Target, a CheX-like domain-containing chemotaxis phosphatase protein from Geobacteraceae: MAENPRYHMISRFDLHQRLMHSARNVFNVMADIALEECHEGPGEDQEEWVTALIGFEGSYSGLVVLHCPEPLARRTASSLLRVGEDIAVQDVHDAMGEVVNILGGDIKLLLDGSGKQVHLSVPSVFDGETGFHDEFMMVPETVSLAMSNGDDRLMVGVQIRRGE

Starting design, an 80-residue minibinder: KKLSKEERVEAVLKAMGNSRRTRELVREVIRLIDAGRLDELDAVAERVAPQQQFLLEVVKKSYKEGGKESIKRALEKFLQ

This is the structural model for those sequences.
Amino acid sequence: MAENPRYHMISRFDLHQRLMHSARNVFNVMADIALEECHEGPGEDQEEWVTALIGFEGSYSGLVVLHCPEPLARRTASSLLRVGEDIAVQDVHDAMGEVVNILGGDIKLLLDGSGKQVHLSVPSVFDGETGFHDEFMMVPETVSLAMSNGDDRLMVGVQIRRGE
Amino acid sequence: KKLSKEERVEAVLKAMGNSRRTRELVREVIRLIDAGRLDELDAVAERVAPQQQFLLEVVKKSYKEGGKESIKRALEKFLQ
């Protein structure tokens, strides 16, 4: 029975690695978009954004954010639907909701591995602004990273706290 | 195209869900708005979870940009 269980707190490194791998995987598998982590966030020339949020509650609580340039979000939706990029804004938002739900699910899997229960909320998706992500980043315990496909850069982030 | 100040608060609350801790925070923020003491949000932020700190940052920015009554409406609607 007993093994050598090593219970540890979820570290910032664990969250970073999981978030990076999840973002790379979901965009690649679902939309054939190759992303790699980069050191700087979106360029100052990008003015249009789609922001998707999903929360979780339970043994851990928190929030996952995806802050994606509109062109990249639209390309992702186009790829998921297997159509051209002349698609409704709601379809773009729905695609980003699906992406953030998958990101949230991957974070949940990391957190539930401790034997605790974590439940996802529903995605909240809207046309965002650069300033909105800055507000997210003002929270000190935020783990975030930038990803790039060479042309566009997005941000993903997560905030967690142990449940009480 | 841009969300209104009220809509930004609503979007964050939607993502956070309707937990007891979130409702308690919202009630406290409403009390601070009614008392004209929103400057005390920094002290509140020190004792809440990171996603609740994020909500407070969004509320502070939206309030500073002139949305006092609409922000209060969004918070009250959440409690109903």
């Amino acid at each position: 029975m007993a093994e050598n269980p090593r219970y540890h707190m979820i570290s910032r490194f664990d969250l970073h690695q999981r978030l990076m791998h999840s973002a790379r995987n979901v965009f690649n598998v679902m939309a054939d978009i190759a992303l790699e982590e980069c050191h700087e966030g979106p360029g100052e020339d990008q003015e249009e954004w789609v922001t998707a949020l999903i929360g979780f509650e339970g043994s851990y609580s928190g929030l996952v954010v995806l802050h994606c340039p509109e062109p990249l979000a639209r390309r992702t939706a186009s790829s998921l639907l297997r159509v051209g990029e002349d698609i409704a804004v709601q379809d773009v938002h729905d695609a980003m909701g699906e992406v953030v739900n998958i990101l949230g699910g991957d974070i949940k899997l990391l957190l539930d591995g401790s034997g605790k229960q974590v439940h996802l909320s529903v995605p909240s998706v809207f046309d965002g602004e650069t300033g909105f992500h800055d507000e997210f980043m003002m929270v000190p315990e935020t783990v975030s990273l930038a990803m790039s496909n060479g042309d566009d850069r997005l941000m993903v982030g997560v905030q967690i706290r142990r449940g009480e | 195209k841009k969300l209104s100040k009220e809509e930004r608060v609503e979007a964050v609350l939607k993502a956070m869900g309707n937990s007891r801790r979130t409702r308690e925070l919202v009630r406290e923020v409403i009390r601070l708005i009614d008392a004209g003491r929103l400057d005390e949000l920094d002290a509140v932020a020190e004792r809440v979870a990171p996603q609740q700190q994020f909500l407070l940052e969004v509320v502070k920015k939206s309030y500073k940009e002139g949305g006092k009554e609409s922000i209060k409406r969004a918070l009250e609607k959440f409690l109903q």

The site combined strands of the target with the helical stretch from Phe132 to Phe136. Binder helix 1 lay against target Leu53, Gly55, Ser124 and Phe126, while helix 4 ran from target Ser61 and Arg161 toward Phe132 and Glu135. No experimental measurements were used; all structures and binding effects were computational predictions.

## Mutant 1: K14R and F54E

Binder Lys14, in helix 1, rested against target Val122 and Ser124, and Phe54, in helix 4, sat among target Leu63, Phe132, Glu135 and Phe136. Together, K14R and F54E were predicted to weaken binding greatly. The mutant could not be placed reliably on the target. A carboxylate in the largely nonpolar pocket was a plausible cause, although the replacements were not separated.

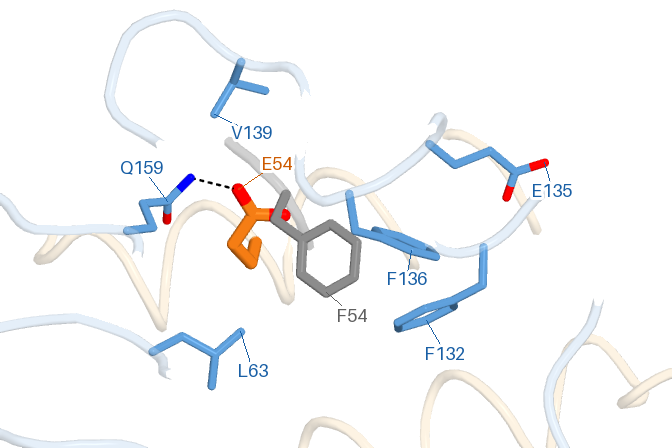
F54E near target Leu63, Phe132, Glu135 and Phe136, with the old side chain gray, the new one orange and target residues blue. In every panel, a dashed line is a polar contact in that particular model; a bond that most other predictions lack is treated as absent in the text.

## Mutant 2: V12E

V12E replaced a helix 1 valine that touched target Phe132. With it present, the binder's hold was expected to loosen sharply. No dependable model of the complex emerged, but a charge was probably costly to bury beside an aromatic ring.

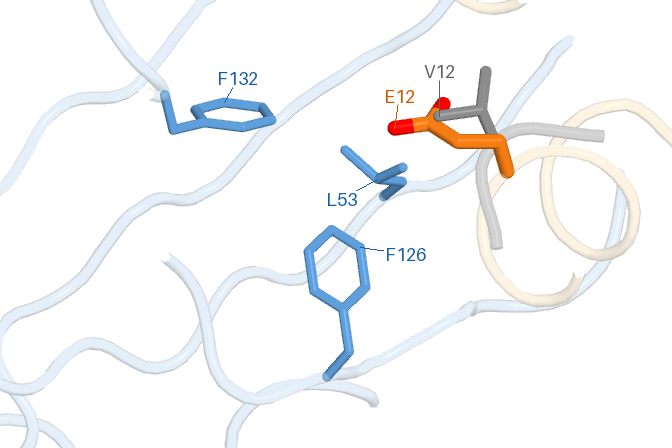
V12E with target Leu53, Phe126 and Phe132.

## Mutant 3: K1R and R21K

The binder's terminal Lys1 grazed target Asp127, and Arg21, in helix 2, lay against target Glu164. On this prediction, K1R with R21K would make binding weaker. Arg1 formed a backbone hydrogen bond to Asp127, but Lys21 had no lasting partner, and binder Val12 left target Phe132. Both replacements preserved charge, so lysine's shorter reach at position 21 may have mattered.

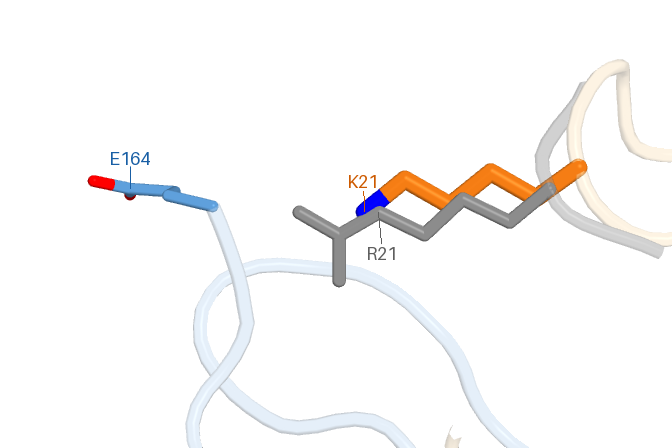
R21K with target Glu164.

## Mutant 4: K14H and P50F

Binder Lys14 contacted target Val122 and Ser124, while Pro50, at the start of helix 4, met target Glu141, Gln159, Ile160 and Arg161. Against the best design so far, still the starting sequence, K14H with P50F was computed to be far worse. Its position on the target was uncertain. A phenyl ring may have crowded the space that proline filled, though K14H could also have contributed.

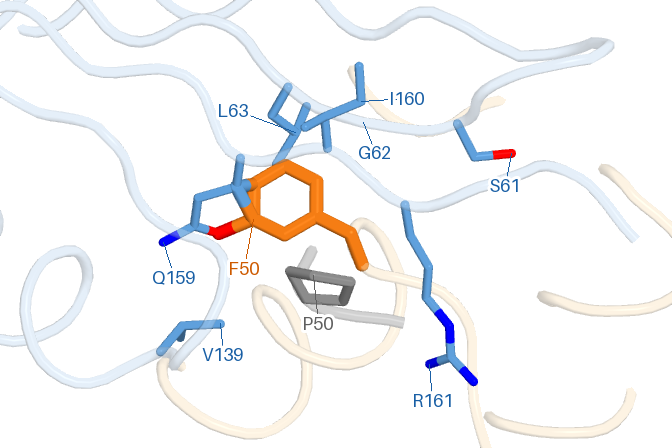
P50F with target residues including Gln159, Ile160 and Arg161.

## Mutant 5: A11L and R47K

Binder Ala11, in helix 1, touched target Phe126 and made a backbone hydrogen bond to Ser124. Arg47, in helix 3, only brushed target Arg161. A11L and R47K together were predicted to weaken binding. No trustworthy contacts could be assigned, but leucine may have been too bulky for the close approach of helix to strand.

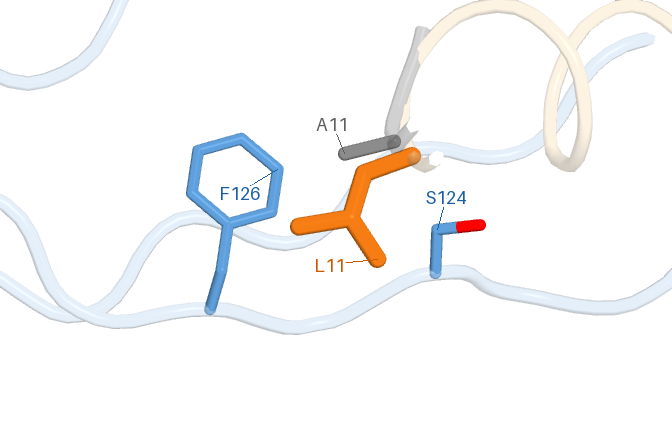
A11L with target Ser124 and Phe126.

## Mutant 6: R21L

R21L alone replaced the arginine lying against target Glu164. With leucine there, the modelled hold on the target loosened. Leu21 scarcely reached Glu164, although binder Glu57 and Val58 gained contacts with target Glu135 and Phe132, respectively. As with lysine, the loss suggested that arginine's long, charged side chain suited this position.

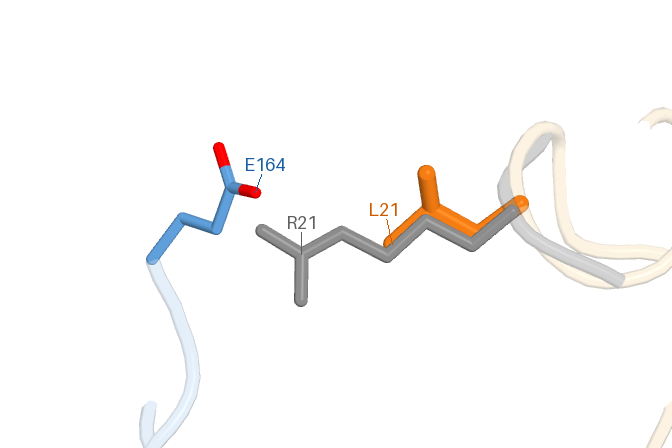
R21L with target Glu164.

## Mutant 7: V48F and F54M

Binder Val48, in the loop before helix 4, made a backbone hydrogen bond to target Arg161, and Phe54 occupied the pocket lined by target Leu63, Phe132 and Phe136. On this prediction, V48F with F54M would make binding much weaker. The bound arrangement was unresolved. Flexible methionine may have substituted poorly for a flat ring, or the larger residue at 48 may have distorted the loop.

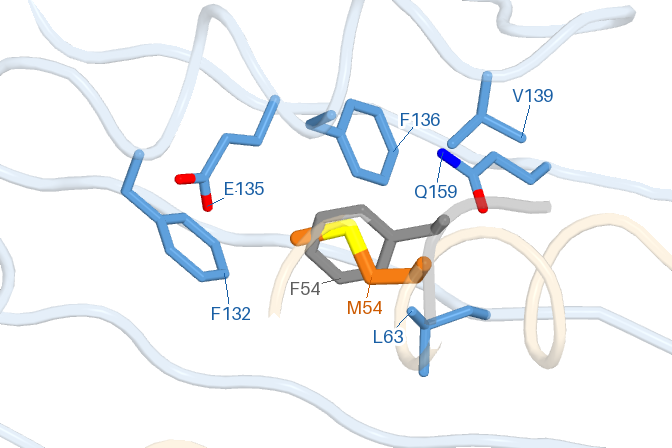
F54M with target Leu63, Phe132, Glu135 and Phe136.

## Mutant 8: Q52E

Q52E changed a helix 4 glutamine that had no persistent target contact. Compared with the starting design, the mutant was predicted to bind better, and it became the best design so far. Glu52 made marginal contact with target Arg161, while binder Glu57 and Val58 settled against target Glu135 and Phe132. Attraction to the positive arginine or a small adjustment of helix 4 could have explained the gain.

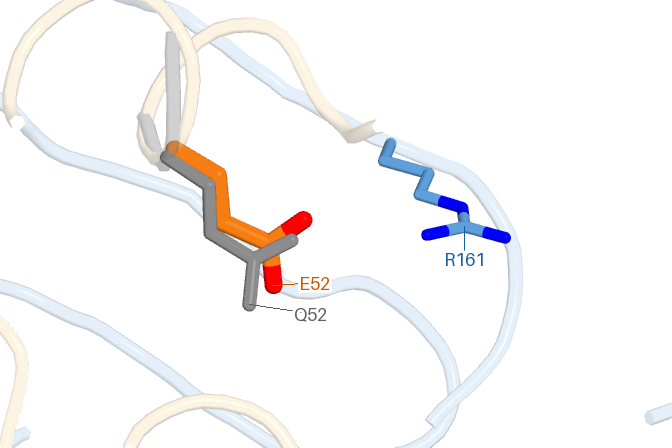
Q52E with target Arg161.

## Mutant 9: K14L and A49D

In the Q52E design, Lys14 touched target Val122 and Ser124 and hydrogen-bonded to the Pro123 backbone, while binder loop residue Ala49 rested on target Arg161. K14L and A49D were predicted to weaken binding greatly. Asp49 formed a salt bridge with Arg161, but Leu14 barely reached Ser124. Backbone hydrogen bonds from binder Ala11 to target Ser124, and from Ala15 to target Gly55 and Ser121, disappeared. The new charge pair apparently could not offset the loosening of helix 1.

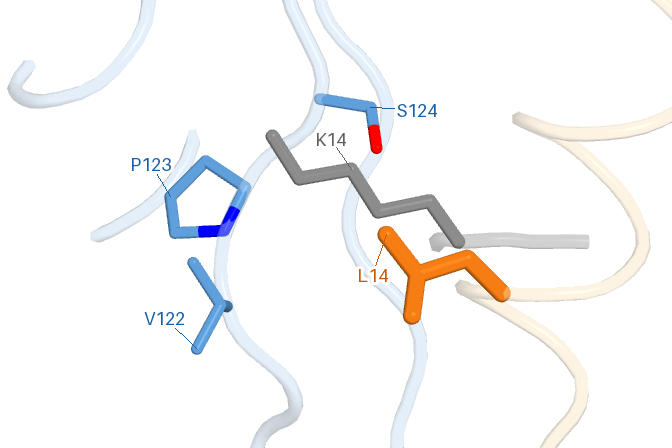
K14L with target Val122, Pro123 and Ser124.

## Mutant 10: A49L

A49L alone enlarged the alanine beside target Arg161. With it present, the binder's hold was expected to loosen markedly. Leu49 lay against target Ser61 instead, and binder Gln51 exchanged its hydrogen bond to Ser61 for one to the target Gly62 backbone. Binder Pro50 shifted from target Glu141 to Arg161, and Lys14 lost its bond to target Pro123. Both mutants at position 49 were consistent with a need for a small side chain.

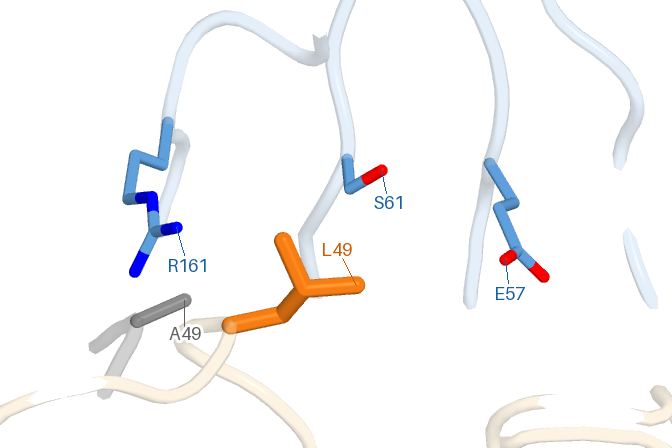
A49L with target Glu57, Ser61 and Arg161.

## Mutant 11: Q51H and I71V

Binder Gln51, in helix 4, hydrogen-bonded to target Ser61 and touched Gly62, whereas Ile71, in helix 5, had no regular target contact. On this prediction, Q51H with I71V would make binding stronger, and both were carried forward with Q52E. His51 lay across target Ser61, Gly62 and Leu63, and binder Met16 and Arg21 reached target Leu63 and Arg161, respectively. Val71 stayed off the interface. The flat imidazole may have covered the strand better, although an indirect effect of I71V was not excluded.

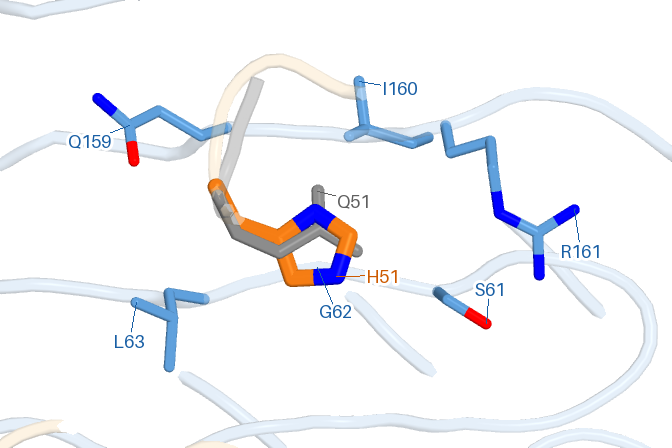
Q51H with target Ser61, Gly62, Leu63 and Arg161.

## Mutant 12: K2N and K61V

Binder Lys2, in the opening loop, touched target Glu129, and Lys61, in helix 4, formed a salt bridge with target Glu135. Against the best design so far, K2N with K61V was computed to be about equivalent, and neither was kept. Asn2 and Val61 touched the same partners, but the salt bridge was gone. That charge pair perhaps contributed little, as is common where water competes for surface charges.

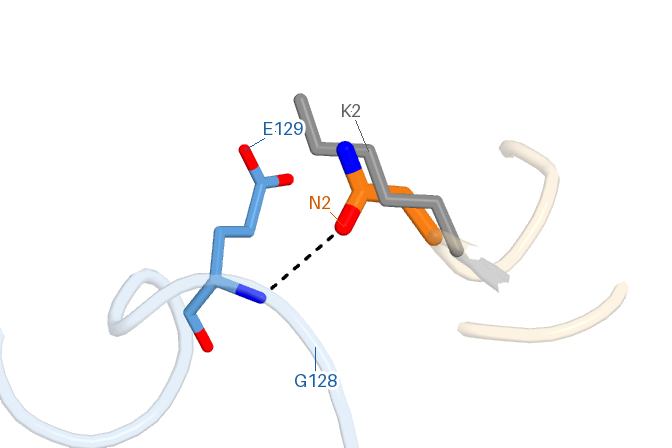
K2N with target Gly128 and Glu129.

## Mutant 13: K5P

Binder Lys5, near the start of helix 1, had no stable contact with the target. K5P was predicted to strengthen binding and was retained. Pro5 made no stable contact either, and binder Val12 lost its contact with target Phe132, so the interface did not explain the gain. Proline often suits the first turn of a helix and may have steadied it.

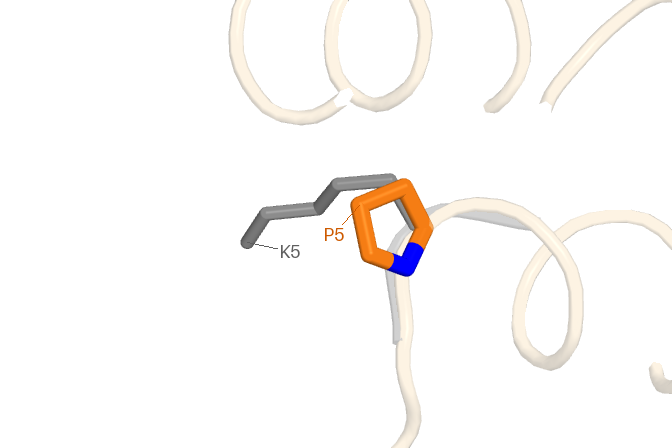
K5P, with no target residue close enough to be drawn.

## Mutant 14: H51E and K61Q

Binder His51 covered target Ser61, Gly62 and Leu63, and Lys61 now formed salt bridges with target Glu129 and Glu135. With H51E and K61Q present, the predicted hold loosened greatly. Glu51 gained a salt bridge to target Arg161 but left Ser61, while Gln61 merely touched Glu135. Because the earlier mutant lacking Lys61 had been tolerated, exchanging the histidine ring for a carboxylate seemed the likelier cause.

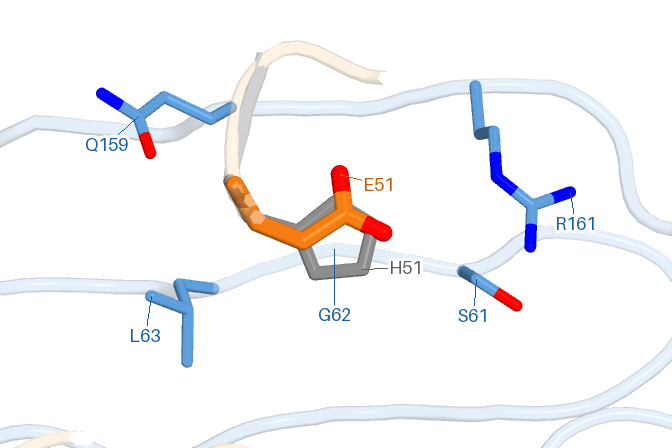
H51E with target Ser61, Gly62, Leu63 and Arg161.

## Mutant 15: P50I

P50I replaced the proline opening helix 4, which in the best design so far touched target Gln159. On this prediction, it would make binding weaker, and it was not kept. Ile50 reached target Val139 and Glu141 as well as Gln159, so broader contact did not help. Together with the P50F mutant, this suggested that proline's compact, rigid ring set the local geometry.

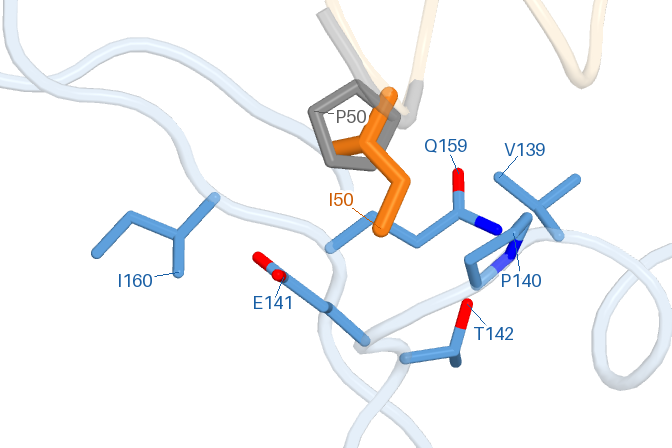
P50I with target Val139, Glu141 and Gln159.

## The final design and the target's preferences

The best design overall was mutant 13, which carried K5P, Q51H, Q52E and I71V. It was predicted to bind far better than the starting design, and its interface was modelled with confidence.

Final sequence: KKLSPEERVEAVLKAMGNSRRTRELVREVIRLIDAGRLDELDAVAERVAPHEQFLLEVVKKSYKEGGKESVKRALEKFLQ

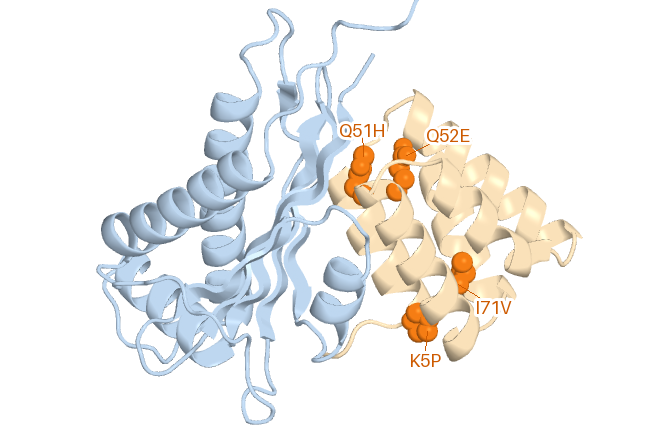
The final complex, with the target pale blue, the binder pale orange and side chains that differ from the start as orange spheres.

In binder helix 1, the predictions favored a close approach to the target strands, with small Ala11 and Ala15 making backbone hydrogen bonds and Lys14 reaching target Val122 to Ser124. Around helix 4, they favored small Ala49, rigid Pro50, a histidine ring at 51 over target Ser61 to Leu63, an acidic residue at 52 near target Arg161, and aromatic Phe54 among target Leu63, Phe132 and Phe136. Proline at binder position 5 and arginine at 21 were also preferred. Support for positions 11, 14, 51 and 54 came from paired replacements, and Ala15 was never varied.

The predictions disfavored mutants with added bulk at binder positions 11, 49 or 50, or with glutamate at 12, 51 or 54. They also argued against pursuing a salt bridge to target Arg161 at the expense of close packing and backbone hydrogen bonds along the strands.